The target was a vertebrate KH type-2 domain-containing protein, of which the sequence used may represent a single domain. Its site combined strand residues, a short stretch of helix with its adjoining loop, and a hydrophobic C-terminal tail. The binder was an antibody Fv. All structures, and whether each change helped or harmed binding, were computed predictions without experimental confirmation.

Target sequence: MAVQISKKRKFVADGIFKAELNEFLTRELAEDGYSGVEVRVTPTRTEIIILATRTQNVLGEKGRRIRELTAVVQKRFGFPEGSVEVRDGWVIF

Starting design: VH: EVQLVQSGAEVKKPGSSVKVSCKASGGIFSYYGYSWVRQAPGQGLEWMGGIILSFGKINYAQKFQGRVTITADESTSTAYMELSSLRSEDTAVYYCARADIERHIIDSWGQGTLVTVSS VL: NFMLTQPHSVSESPGKTVTISCTRSSGSITDAYVYWYQQRPGSAPTTVIYRNDERASGVPDRFSGSIDSSSNSASLTISGLKTEDEADYYCQSDDPDVPAAVFGGGTKLTVL

Numbering runs sequentially along each chain rather than following an antibody scheme. Antibody residues are labelled heavy or light, and all other numbered residues belong to the target. Each mutant was made from, and compared with, the best design so far, termed the baseline.

Heavy Y31F with light R51D was predicted to be deleterious. In CDR-H1, phenylalanine preserved the tyrosine's packing and backbone hydrogen bond with Arg40. In CDR-L2, the arginine had grazed Leu59, whereas aspartate found no lasting partner, and heavy His104 stopped packing against Asp88. The charge reversal may have been unfavorable near that acidic residue, although it was not tested alone.

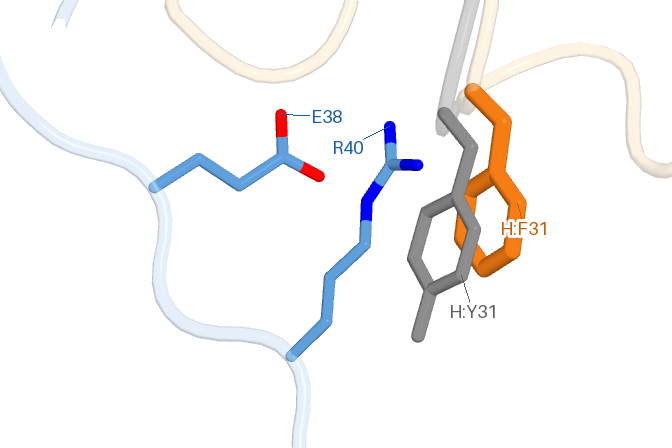
Heavy Y31F is shown with Glu38 and Arg40, with the old side chain gray, the new one orange and target residues blue. These views use one predicted model apiece and draw its polar contacts as dashes; the description keeps to bonds found in a majority of the models.

Light A32S left predicted binding essentially unchanged. This CDR-L1 residue only brushed Gln56 in either form, and the added hydroxyl gained no hydrogen bond to the target.

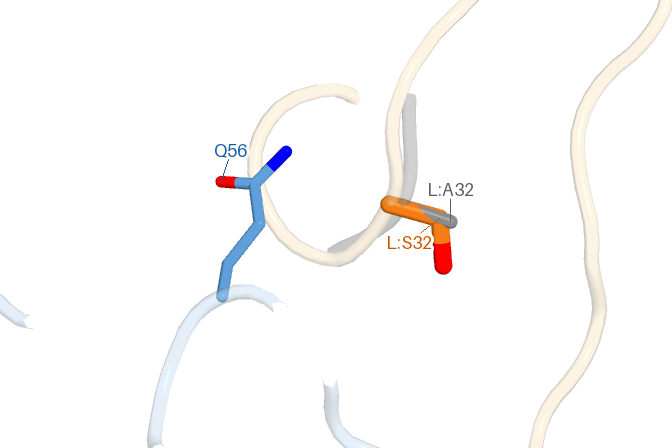
Light A32S is shown beside target Gln56.

Combining light T30G with light A32S was predicted to be neutral as well. Both CDR-L1 positions remained at the fringe of Gln56, suggesting that the threonine side chain had contributed little.

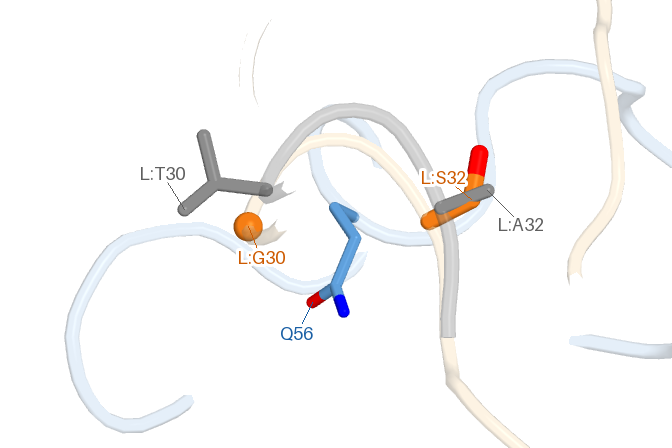
Light T30G and A32S are shown beside target Gln56.

With heavy Y31W, predicted binding stayed about the same. Tryptophan still lay against Arg40, but the backbone hydrogen bond to it disappeared, as did the bond from heavy Ser54 to Glu38. Either these bonds mattered little or the larger ring compensated for them.

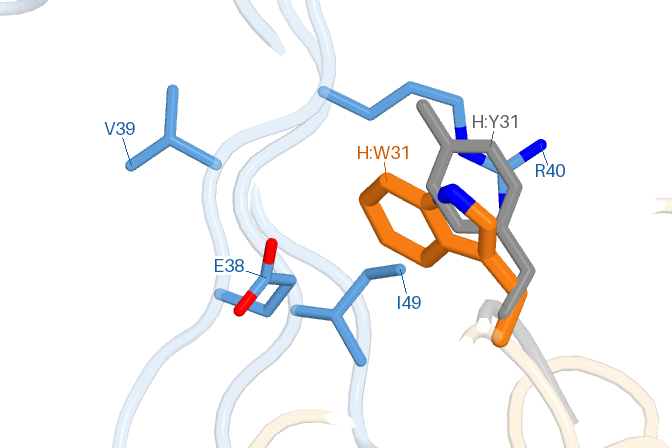
Heavy Y31W is shown with target Glu38, Val39, Arg40 and Ile49.

Light Y33H was predicted to be neutral. In CDR-L1, the tyrosine's packing against Gln56 gave way to a hydrogen bond from histidine, while heavy Glu102 lost its packing against Arg87. A glutamine amide can accommodate either a ring or a polar partner, which may explain the even exchange.

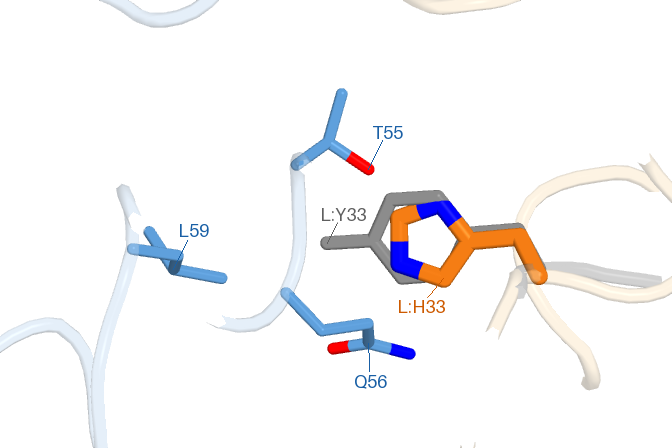
Light Y33H is shown with target Thr55, Gln56 and Leu59.

Heavy H104A together with light P96T sharply reduced predicted binding. Heavy His104, in CDR-H3, had nestled among Thr55, Asp88, Gly89 and Trp90, hydrogen bonding to both the backbone and side chain of Asp88. Light Pro96, in CDR-L3, had rested against Thr53 and Arg54. The mutant could not be placed reliably on the target. Alanine cannot reproduce the histidine's bonds, and removing proline may have loosened its loop, so either substitution could have contributed.

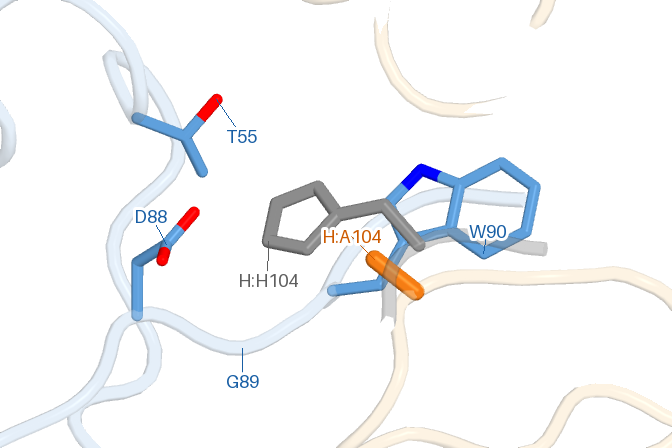
Heavy H104A is shown with target Thr55, Asp88, Gly89 and Trp90.

The pairing of heavy I101T and light Y35V was predicted to be deleterious. Both original side chains, in CDR-H3 and CDR-L1 respectively, had pressed against Trp90, and heavy Ile101 had also shared a backbone hydrogen bond with it. No dependable model of this complex emerged, but the smaller replacements plausibly left the indole less well covered.

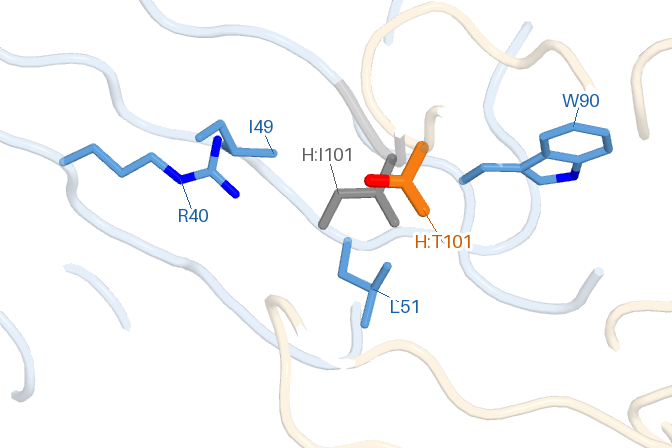
Heavy I101T is shown with target Arg40, Ile49, Leu51 and Trp90.

Light P99E improved predicted binding, and this mutant replaced the starting design as the baseline. The CDR-L3 proline had contacted Ile92, whereas glutamate lay against Thr53, and heavy Lys57 gained contact with target Ser35. No new salt bridge appeared, so the benefit may have come from the reach or flexibility of the new residue rather than its charge.

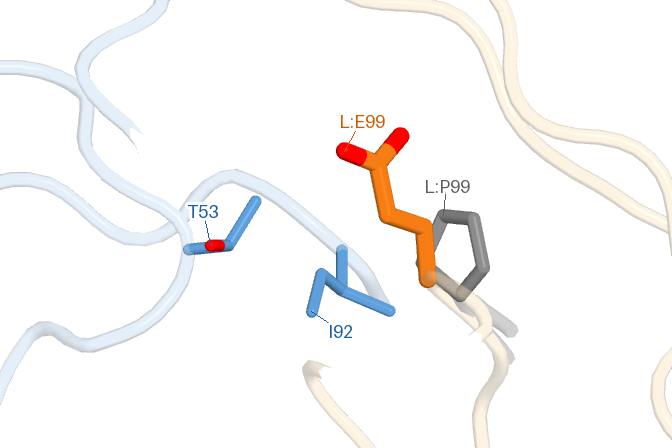
Light P99E is shown with target Thr53 and Ile92.

Heavy S35N with heavy F55G was predicted to be strongly deleterious. Heavy Ser35, in CDR-H1, had touched Phe93 and hydrogen bonded to its backbone. Heavy Phe55, in CDR-H2, had covered Gly36, Val37, Glu38 and Leu51 on the strands. The mutant's binding geometry was uncertain. Glycine removed a broad hydrophobic surface and asparagine may have crowded Phe93, but their effects could not be separated.

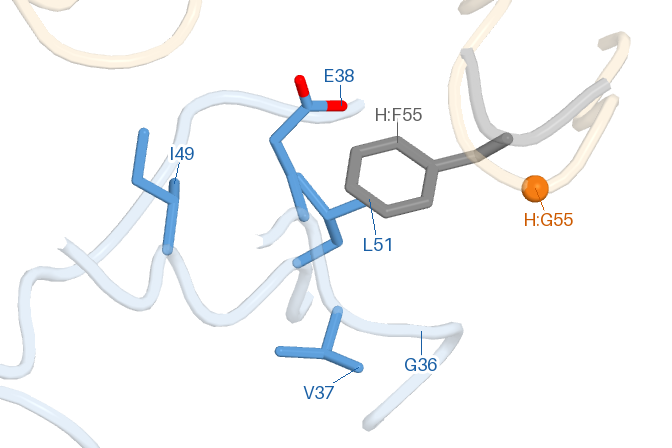
Heavy F55G is shown with target Gly36, Val37, Glu38, Ile49 and Leu51.

Heavy K57I with heavy I105V was predicted to be beneficial, and both entered the baseline. In CDR-H2, isoleucine contacted target Ser35 and Val91 as lysine had, while the CDR-H3 substitution left only the same marginal contact with Trp90. Elsewhere, the backbone of light Ala32 gained a hydrogen bond to Gln56, and heavy Glu102 ceased packing against Arg87. An uncharged, branched side chain may have suited Val91 better, though neither substitution was isolated.

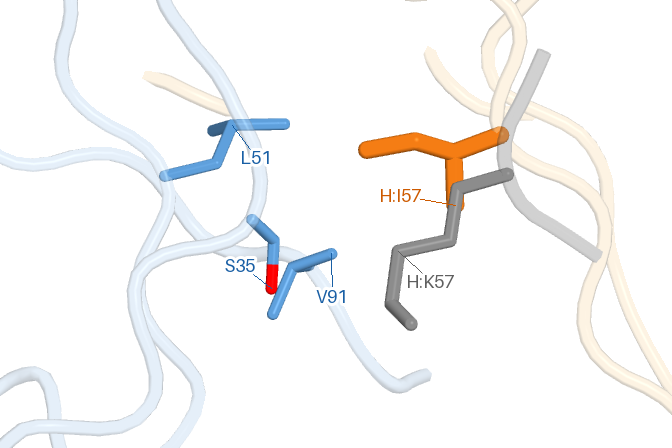
Heavy K57I is shown with target Ser35, Leu51 and Val91.

Heavy V105M made no appreciable difference to predicted binding. Methionine, like valine and isoleucine before it, merely skimmed Trp90, consistent with a peripheral position that tolerated different hydrophobic shapes.

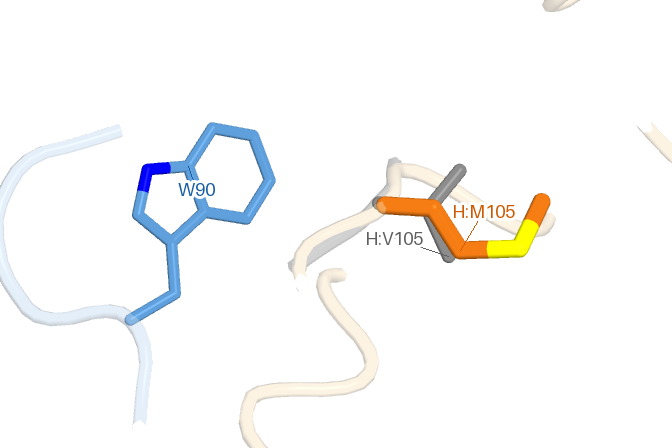
Heavy V105M is shown beside target Trp90.

When heavy Y31V was combined with heavy I57R, predicted binding was reduced. Valine stayed against Arg40 but lost the backbone hydrogen bond. Arginine retained contact with Val91 and exchanged packing against target Ser35 for a hydrogen bond. Light Ala32 also lost its bond to Gln56, and light Tyr33 its contact with Thr55. Because heavy Y31W had shed the Arg40 bond without penalty, restoring positive charge beside Val91 was a plausible, though unproven, cause.

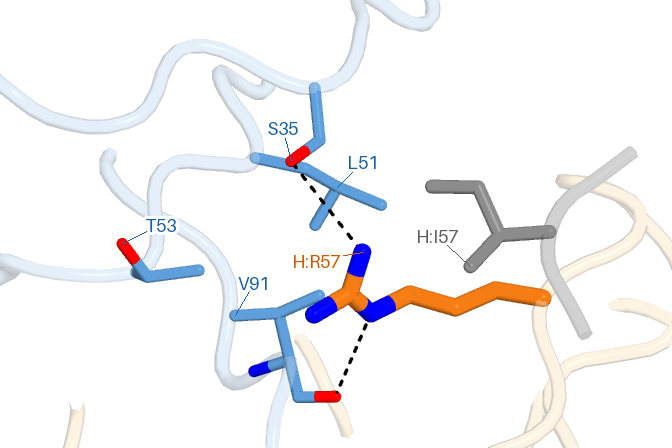
Heavy I57R is shown with target Ser35, Leu51, Thr53 and Val91.

The mutant carrying heavy Y31E, heavy I52F and light Q92Y was predicted to be neutral. Glutamate kept the tyrosine's contacts with Arg40 without forming a salt bridge. In CDR-H2, phenylalanine met Leu51 and Phe93 in place of Val91. In CDR-L3, glutamine had packed against Phe93, whereas tyrosine only grazed the tail. Phe93 gained contacts with heavy Trp47, Ala99 and Ile101 but lost those with heavy Val37 and Ile106, and heavy Ile57 parted from target Ser35. The contacts seemed to have been redistributed without net gain.

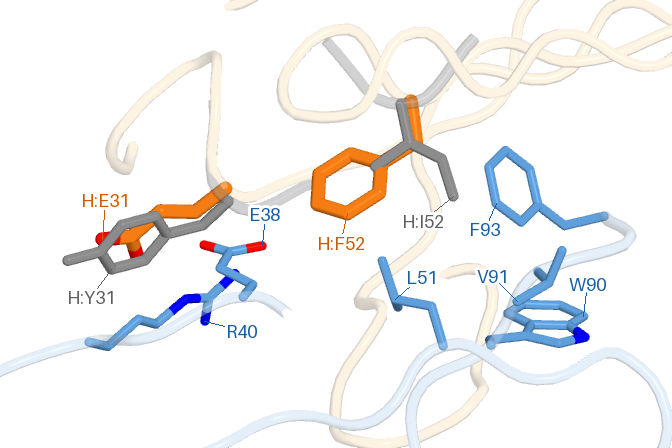
Heavy I52F and Y31E are shown with target Glu38, Arg40, Leu51, Trp90, Val91 and Phe93.

Heavy H104T reduced predicted binding. Threonine remained against Gly89 and Trp90 but gave up Thr55 and all the histidine's interactions with Asp88. Heavy Ile57 lost contact with target Ser35, as did light Glu99 with Thr53. A new salt bridge between light Arg51 and Asp88 did not make up the deficit. As a lone substitution, this supported a specific role for histidine, probably through its reach and hydrogen bonding.

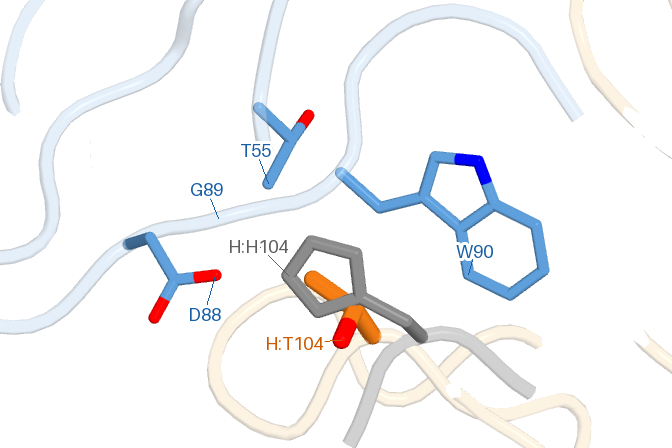
Heavy H104T is shown with target Thr55, Asp88, Gly89 and Trp90.

Light Y33H, repeated on the updated baseline, was again predicted to be neutral. Here tyrosine had lain against Thr55 and Gln56, while histidine made only glancing contact with them and Leu59. Phe93 exchanged heavy Val37, Ile106 and Trp109 for heavy Trp47, Ile52 and Ala99 as partners. Close packing of this ring against the helix therefore appeared dispensable.

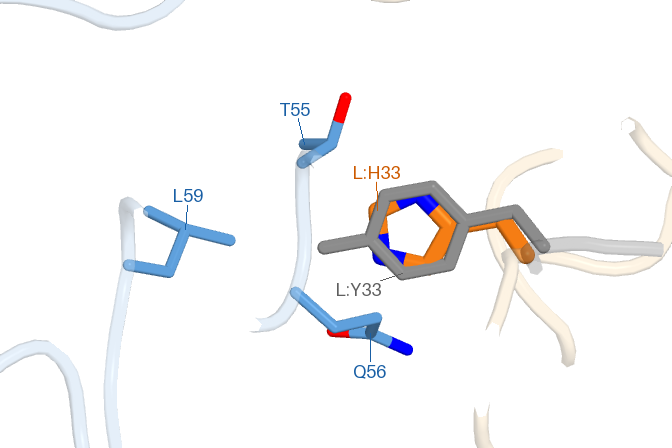
Light Y33H is shown with target Thr55, Gln56 and Leu59.

Heavy E102I, light T30G and light P96V together improved predicted binding and were all retained. In CDR-H3, isoleucine kept the contact with Ile49, surrendering salt bridges to Arg40 and Arg87 but removing a negative charge close to Glu47. Light Val96 preserved the proline's packing against Thr53 and Arg54 and added Ile92. Light Gly30 remained marginal to Gln56, and heavy Trp109 and light Tyr37 lost contact with Phe93. Relief of repulsion and added hydrophobic contact may have outweighed the losses, although no single substitution could be credited.

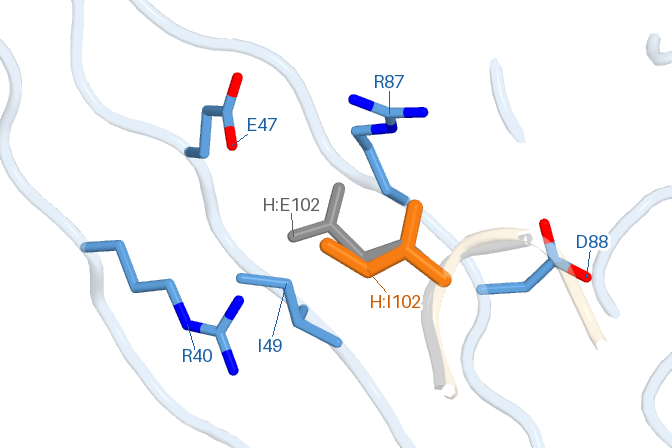
Heavy E102I is shown with target Arg40, Glu47, Ile49, Arg87 and Asp88.

The best design overall thus carried heavy K57I, E102I and I105V with light T30G, P96V and P99E. Its predicted binding was greatly improved over the start, and its interface was modelled with moderate confidence.

Final design: VH: EVQLVQSGAEVKKPGSSVKVSCKASGGIFSYYGYSWVRQAPGQGLEWMGGIILSFGIINYAQKFQGRVTITADESTSTAYMELSSLRSEDTAVYYCARADIIRHVIDSWGQGTLVTVSS VL: NFMLTQPHSVSESPGKTVTISCTRSSGSIGDAYVYWYQQRPGSAPTTVIYRNDERASGVPDRFSGSIDSSSNSASLTISGLKTEDEADYYCQSDDVDVEAAVFGGGTKLTVL

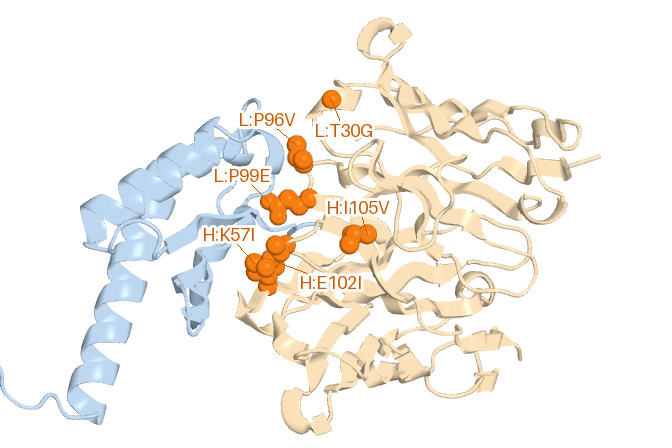
The whole final complex is shown with the target pale blue, the binder pale orange and the side chains that differ from the start as orange spheres.

Taken together, the predictions favored a binder that enclosed the target's tail in hydrophobic and aromatic side chains. Heavy Ile101, heavy Ile106 and light Tyr35 surrounded Trp90, while heavy Val37, heavy Trp47 and light Phe103 received Phe93. Hydrogen bonds from heavy Ser35, heavy Asn59, light Asp94 and the heavy Ile101 backbone accompanied this packing. On either side, heavy His104 engaged Asp88, heavy Phe55 covered the strands and light Asp97 paired with Arg54.

Single substitutions supported histidine at heavy 104 and glutamate at light 99. Branched hydrophobic residues at heavy 57, heavy 102 and light 96 were favored within combinations, whereas heavy 31 and 105 and light 30, 32 and 33 tolerated some variation. The predictions argued against shortening heavy His104 and, on the weaker evidence of paired substitutions, against stripping bulk from heavy Phe55 or the residues around Trp90, enlarging heavy Ser35, or placing arginine at heavy 57 or aspartate at light 51.